# Editing a nanobody against the molybdopterin synthase sulfur carrier subunit

The target is the molybdopterin synthase sulfur carrier subunit from seed plants, or possibly one domain of it.

Target sequence: MDKEVITKIESDDTSSVEIKVLLFARARELAGVPDLTLKMPSGSTTQKCMDELVLKFPSLEEVRCCVVLALNEEYTTDSAIVQHRDELAIIPPISGG

Starting nanobody, numbered sequentially along the chain: QVQLVESGGGLVQSGDSLRLSCTASGRISDIVSTGWYRQAPGKRRELVADINDDGITNYADSVKGRFTISRDNTKDTVYLQMNSLKPEDTAVYYCNALLDIGPPDYWGKGTQVTVSS

Here is the predicted structure of the unmutated complex.
């Protein structure tokens, strides 16, 4: 059964995006992976991405309040909208773990 | 580990077509999306097209209607059919695989596409 037929209907269906999450320092330790791909609804903020990450890795709650976020290597806020194939870096404080 | 091998690049005339292939090997069951980026000299790398494990495709605006991405799961190969090529499409085209969880993205070595006027 072949369900992977290529179609062009996606030209107006951008209801979801895929982003690469990069986890650094304590965040990497808590999640146990250096990165992951996260599928989010189109229009999702970086805050919603962080909410989803904590659902997947509850231990990330430890650093949630104090991480710095970067999109595509530029520091950002919790309200920026993520785009398809963006890279979101989760950068907790260096010391104090 | 995932390895990606591109093929199909070359020198063509404006208006011609090319088909790029990217064959994946290794731990390919972890791949969420496979796609193509391109980079011209002095420019930032840009997404051209990708296809995810559900068969959903995305295209850069500059290639919509001219390029088509497709996948053959029996060969673990993703194709980029590039029609109506323009000199602006000249670049090194890189295959990319995004994994679900684990190590960083995997990239092929790239294949040169050159479009003469």
């Amino acid at each position: 059964m072949d369900k992977e037929v290529i179609t062009k209907i996606e030209s107006d269906d951008t209801s979801s995006v895929e982003i690469k999450v990069l986890l650094f320092a304590r965040a990497r330790e808590l999640a146990g992976v250096p990165d992951l791909t996260l599928k989010m609804p189109s229009g999702s903020t970086t805050q919603k991405c962080m909410d989803e990450l904590v659902l997947k890795f509850p231990s990330l709650e430890e650093v949630r309040c104090c991480v710095v976020l970067a999109l595509n290597e530029e520091y950002t806020t919790d309200s920026a909208i993520v785009q398809h194939r963006d890279e979101l870096a989760i950068i907790p404080p260096i010391s104090g773990g | 580990q995932v390895q990606l091998v591109e093929s199909g690049g070359g020198l063509v005339q404006s208006g011609d077509s090319l088909r790029l292939s990217c064959t994946a090997s290794g731990r390919i069951s972890d791949i969420v999306s496979t796609g193509w980026y391109r980079q011209a000299p002095g420019k930032r790398r840009e997404l051209v097209a990708d296809i995810n494990d559900d068969g959903i495709t995305n295209y850069a605006d500059s290639v919509k209607g001219r390029f088509t991405i497709s996948r053959d799961n029996t060969k673990d190969t993703v194709y980029l059919q590039m029609n109506s090529l323009k000199p602006e499409d000249t670049a090194v085209y890189y295959c990319n695989a995004l994994l679900d969880i684990g190590p960083p993205d995997y990239w092929g070595k790239g294949t040169q596409v050159t479009v003469s006027s």

All structures and outcomes here are computational predictions, and none has been checked by experiment.

## Trial 1: T34I

Binder T34, in CDR1, only grazes target R85. T34I replaces its hydroxyl with hydrocarbon while keeping a β-branched shape.

The variant scores about level with the parent sequence and is not adopted. I34 also just grazes R85, so the position probably lies too far from the target for this change in polarity to matter.

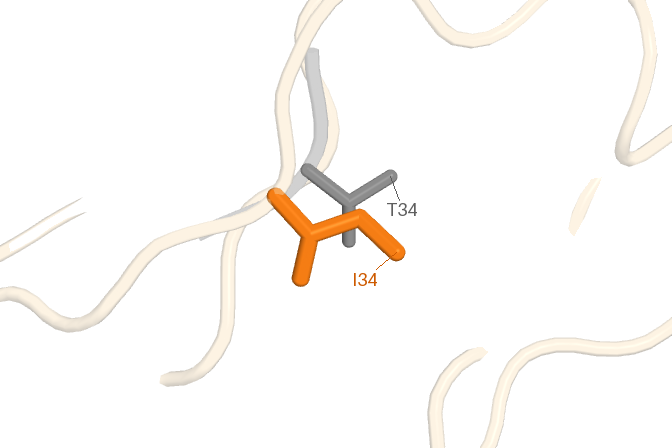
The T34I site, with the old side chain gray and the new one orange; target residues, blue in these close-ups, are too distant to appear here. In every panel, a dashed line is a polar contact in that particular model; a bond that most other predictions lack is treated as absent in the text.

## Trial 2: L99F

Binder L99, in CDR3, hydrogen-bonds through its backbone to T37 on a target strand. L99F introduces a larger, aromatic side chain.

This edit underperforms in silico. F99 keeps the bond to T37 and even adds a backbone bond to target K20, so the contacts do not explain the decline.

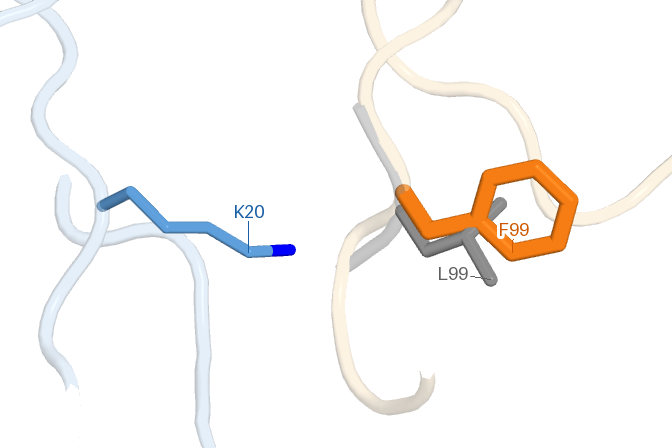
L99F beside target K20.

## Trial 3: D50Q, Y59D, D100V, P104L

In CDR2, binder D50 forms a salt bridge with target R85 and both hydrogen-bonds to and rests against H84, while Y59 brushes E10. In CDR3, D100 pairs its backbone with that of target T37, and P104 lightly touches K20.

Together the edits score far below the parent sequence, and the binder can no longer be placed reliably. Losing the charge that complements R85 is a plausible cause, but no edit is isolated.

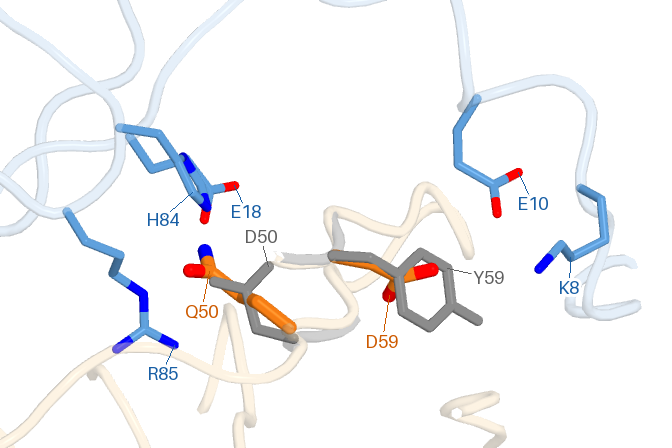
D50Q and Y59D, laid onto the parent's pose, with target K8, E10, E18, H84 and R85.

## Trial 4: G102N

Binder G102, in CDR3, makes a backbone-to-backbone hydrogen bond with target D35. G102N adds a polar side chain where there was none.

The variant underperforms by a wide margin and has no dependable bound structure. Glycine fits tight spaces and adopts backbone angles that are costly for other residues, and either property may be needed here.

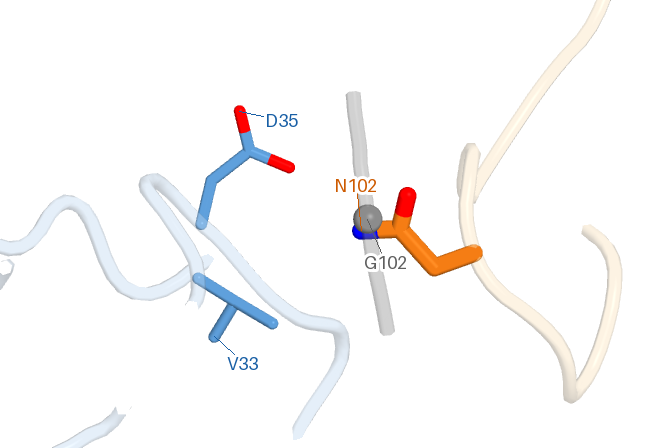
G102N near target V33 and D35.

## Trial 5: L99I, I101V, P103M, P104A

All four edits lie in CDR3. Binder L99 makes its backbone bond to target T37, I101 nestles against V33, and P103 and P104 skim D35 and K20, respectively.

The result falls far below the parent sequence, with the binding arrangement uncertain. Removing two prolines may loosen the loop, and valine may reach V33 less well, though these effects cannot be separated.

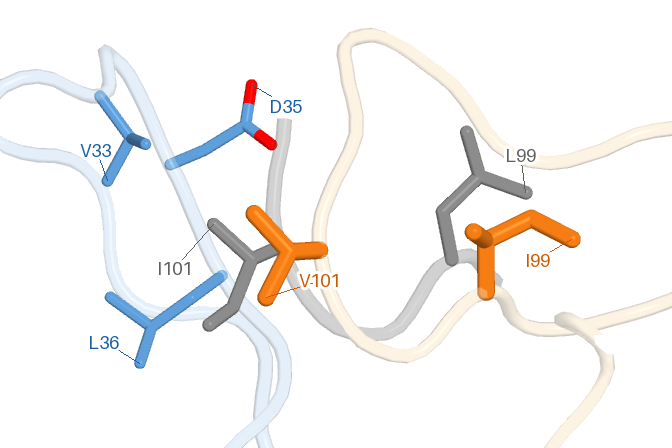
I101V and L99I with target V33, D35 and L36.

## Trial 6: D50S, I51L, D100E, P104F

Binder D50 engages target H84 and R85, whereas its CDR2 neighbor I51 has no lasting target contact. D100 pairs with the T37 backbone, and P104 sits at the fringe of K20.

This combination underperforms heavily in silico and yields no trustworthy pose. Serine cannot replace the salt bridge to R85, but as in trial 3, positions 100 and 104 change too, so D50 remains only a suspect.

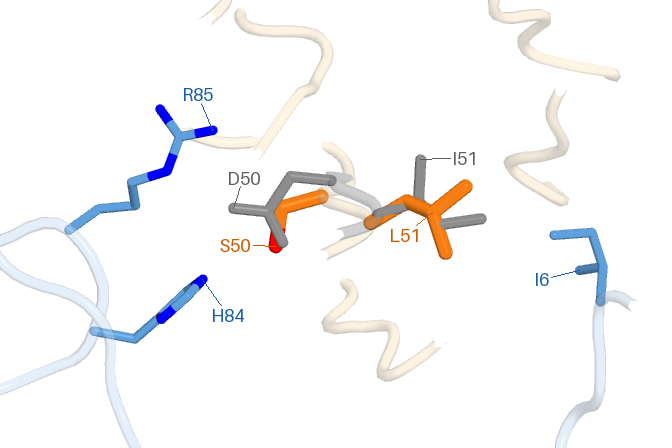
D50S and I51L, laid onto the parent's pose, with target I6, H84 and R85.

## Trial 7: G35N, I51M, D54Q, G102I

Binder G35, in CDR1, has a marginal contact with target R85, and I51 has no consistent partner. D54, in CDR2, forms a salt bridge with target K39, and G102 bonds to the D35 backbone.

The variant scores far below the parent sequence, and its placement is unresolved. Trial 4 suggests that replacing G102 could be enough, although neutralizing D54 or adding bulk at G35 may contribute.

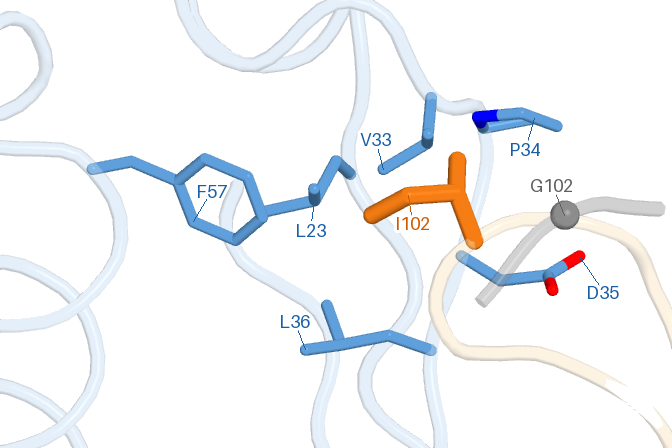
G102I, laid onto the parent's pose, among target L23, V33, P34, D35, L36 and F57.

## Trial 8: D105T

Binder D105, in CDR3, only just reaches target K20. D105T removes its negative charge.

The edit underperforms the parent sequence and leaves the pose in doubt. So light a contact hardly accounts for this. The aspartate may attract K20 from a distance or help shape the loop.

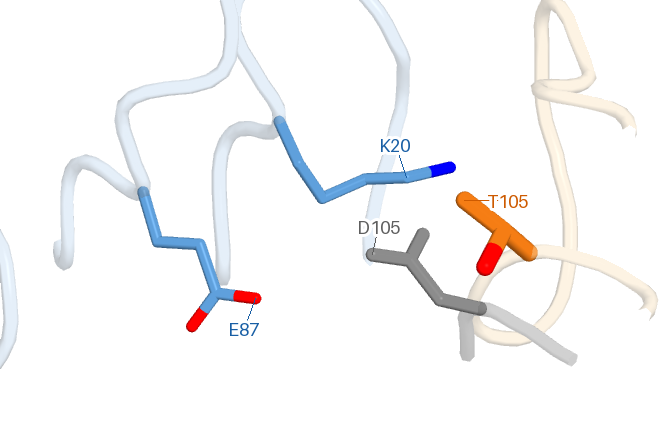
D105T with target K20 and E87.

## Trial 9: G102K

Binder G102 lies backbone to backbone with target D35. G102K puts a long, positively charged side chain beside that acidic residue.

The variant lands far below the parent sequence, with no reliable model of the complex. Asparagine and lysine each cause a large drop on their own, which points to a need for glycine's size or flexibility that a complementary charge cannot offset.

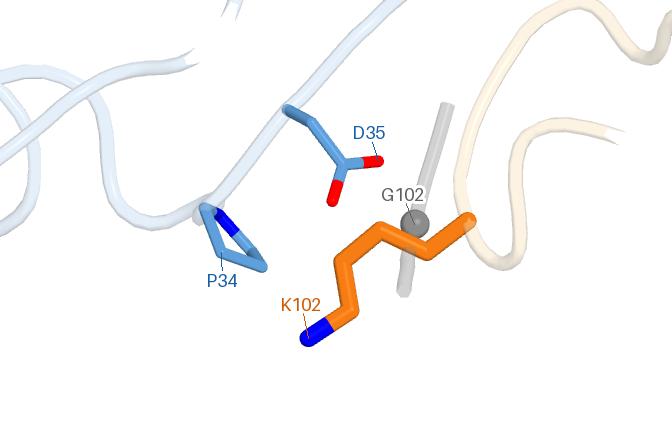
G102K beside target P34 and D35.

## Trial 10: T34I, D54E, I56T, D100E

Binder T34 grazes target R85, D54 makes the salt bridge to K39, and I56, in CDR2, has no persistent target contact. D100 pairs with the T37 backbone. Both acidic residues grow by one methylene group and keep their charge.

This set outperforms in silico, and all four edits enter the new parent sequence. Each position keeps its pattern: E54 bridges to K39, E100 pairs with T37, I34 grazes R85 and T56 has no regular partner.

These contacts do not reveal the source of the gain. T34I alone was neutral, and the other edits are not isolated. The longer E54 might reach K39 more comfortably. D100E was also part of trial 6, so it is unlikely to explain that decline by itself.

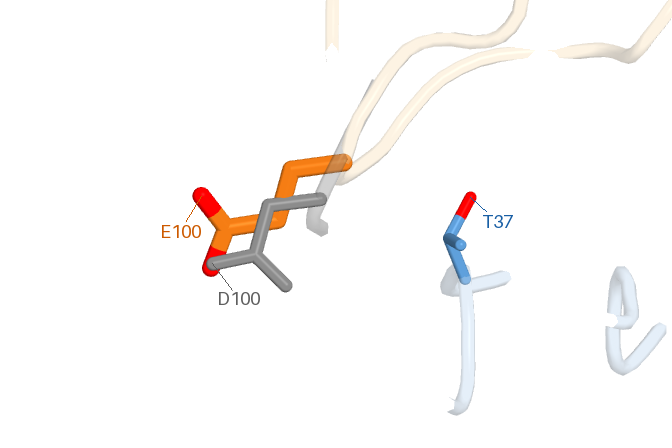
D100E next to target T37.

## Trial 11: P104Y

In the new parent sequence, binder P104 rests against target K20. P104Y exchanges the compact ring for a large aromatic side chain.

The variant scores below the parent sequence, even though Y104 spreads across target K20, L22 and D35. Proline's restraint on the CDR3 backbone may be worth more than the added surface.

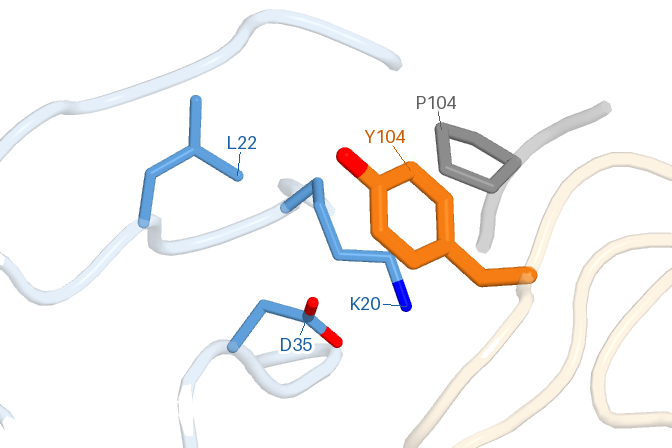
P104Y, with the old binder laid onto the new pose, beside target K20, L22 and D35.

## Trial 12: L99R

The backbone of binder L99 now hydrogen-bonds to both target K20 and T37. L99R makes its side chain long and positively charged.

The edit underperforms sharply, and no convincing pose emerges. Repulsion from K20 is possible, but uncharged phenylalanine also lost ground. A broader inference is that leucine's size and shape help hold the loop in position for its backbone bonds.

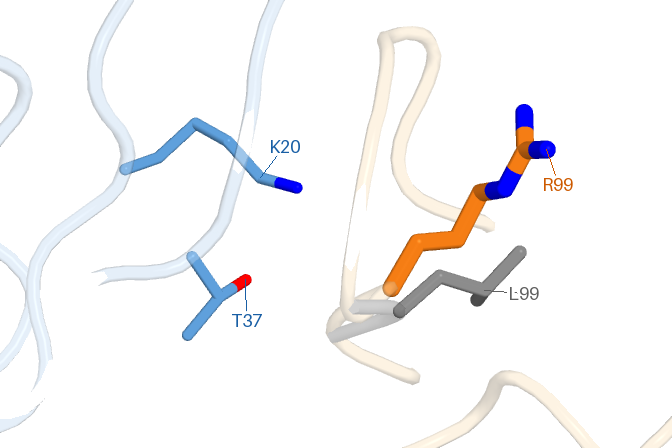
L99R, laid onto the parent's pose, with target K20 and T37.

## Trial 13: N58Y

Binder N58, in CDR2, lies against H84 in a target loop. N58Y replaces its small amide with an aromatic ring.

The variant scores above the parent sequence and takes its place. Y58 still lies against H84, and the interface shifts around it. Binder S33 trades its hydrogen bond to target E18 for one to R85, framework L47 comes up against R85, and N96 adds a backbone bond to that same arginine. The broad tyrosine ring probably suits the flat histidine and may settle the binder more closely around this loop.

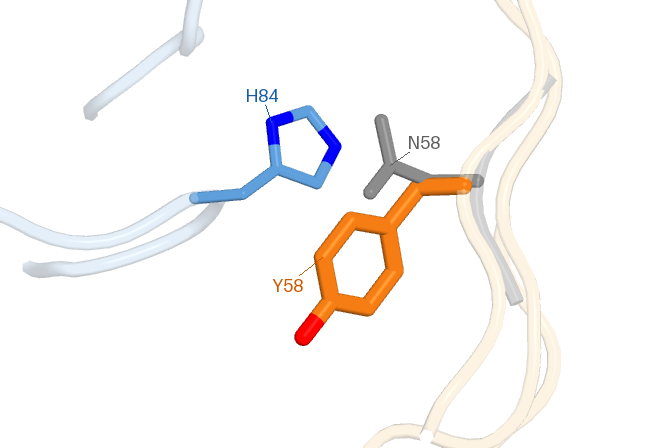
N58Y against target H84.

## Trial 14: Y58W, N96P, L98Y, P104A

Binder Y58 contacts target H84. In CDR3, N96 hydrogen-bonds to R85 through both backbone and side chain, L98 presses against K20, T37 and R85, and P104 covers K20, L22 and E87.

These edits score far below the parent sequence, and the docking becomes unreliable. Proline cannot reproduce the side-chain bond of N96, tyrosine may crowd the site of L98, and alanine offers less surface than P104. The effect of tryptophan at 58 cannot be judged separately.

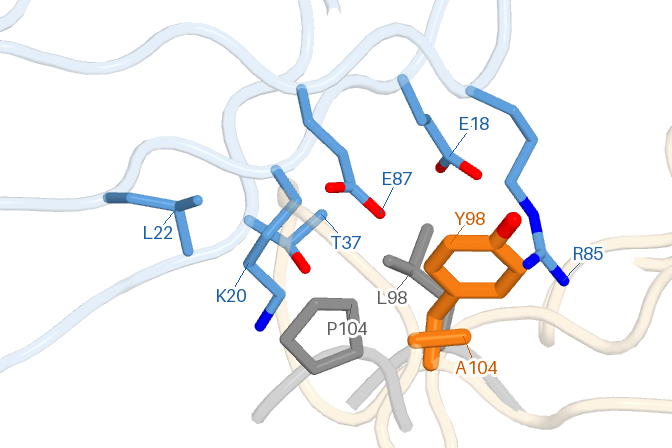
L98Y and P104A, laid onto the parent's pose, with target E18, K20, L22, T37, R85 and E87.

## Trial 15: I34V, E100S, I101T, P103F

Binder E100 pairs with the backbone of target T37. The other contacts are faint: I34 with R85, I101 with K20, V33 and D35, and P103 with D35.

The variant greatly underperforms in silico, with no well-defined binding mode. Position 34 tolerated an earlier swap, so the three CDR3 edits are the likelier cause, perhaps through a change in loop shape.

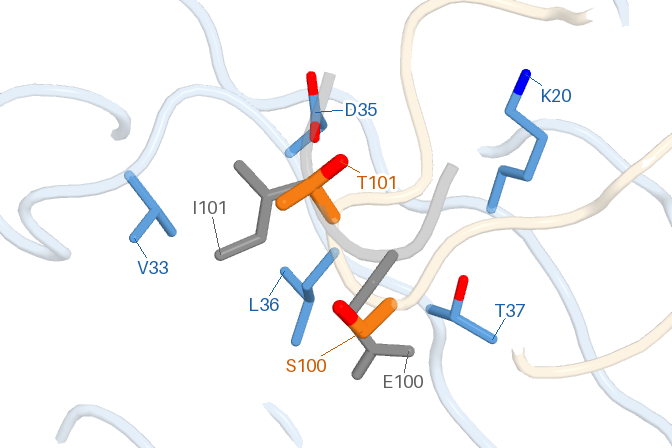
E100S and I101T with target K20, V33, D35, L36 and T37.

## Trial 16: Y58L

Binder Y58 sits against target H84. Y58L substitutes a branched, nonaromatic hydrocarbon.

The edit scores far below the parent sequence. L58 still touches H84, so contact alone does not explain the difference. Tyrosine outperforms both asparagine and leucine, suggesting that its flat ring or its hydroxyl matters more than simple hydrophobicity.

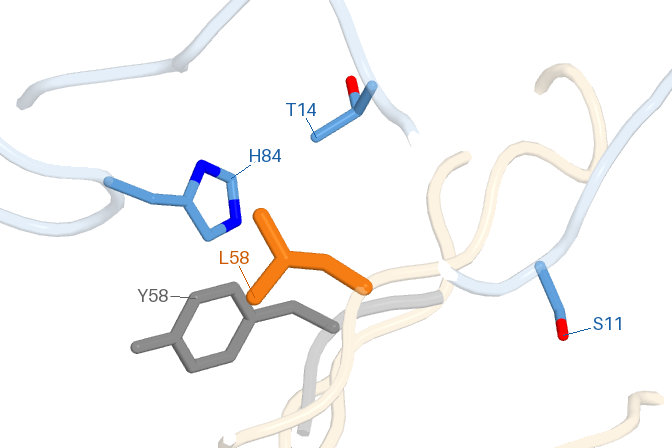
Y58L with target S11, T14 and H84.

## The resulting design

The best design overall comes from trial 13 and carries T34I, D54E, I56T, N58Y and D100E. It scores far above the starting nanobody, and its interface is predicted with moderate confidence.

Final sequence: QVQLVESGGGLVQSGDSLRLSCTASGRISDIVSIGWYRQAPGKRRELVADINDEGTTYYADSVKGRFTISRDNTKDTVYLQMNSLKPEDTAVYYCNALLEIGPPDYWGKGTQVTVSS

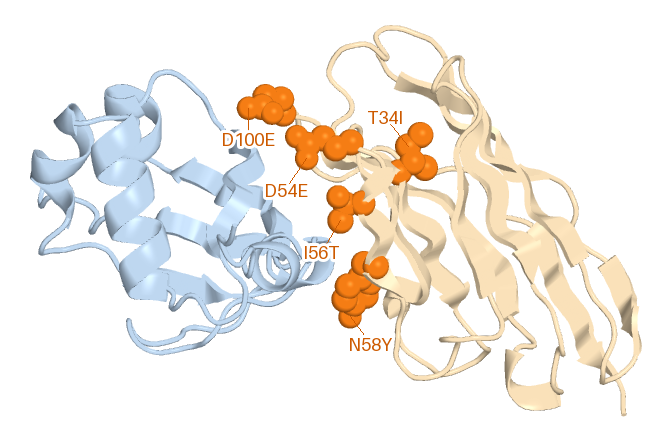
The final complex, with the target pale blue, the binder pale orange and the side chains that differ from the start as orange spheres.

## What this target wants from a binder

The predictions favor a binder that surrounds the target's H84 and R85 loop. Acidic D50 meets both residues, polar S33, Y37 and N96 hydrogen-bond to R85, and L47 and L98 supply nonpolar surface against it. Tyrosine at binder position 58, facing H84, is the only improvement traced to a single edit. An acid at 54 complements target K39.

Along the target's strands, the modelled interface relies on CDR3 backbone bonds from L99, E100 and G102 to K20, D35 and T37. The predictions favor leucine at 99, glycine at 102, aspartate at 105 and proline at 104, which lies against target K20, L22 and E87.

They disfavor side chains at 102, phenylalanine or arginine at 99, tyrosine at 104, threonine at 105 and leucine at 58. Removing the acid at 50 also looks risky, although it was only tried alongside other edits. Extra contacts alone do not ensure a better prediction, and every variant with several CDR3 edits scores far below its parent sequence.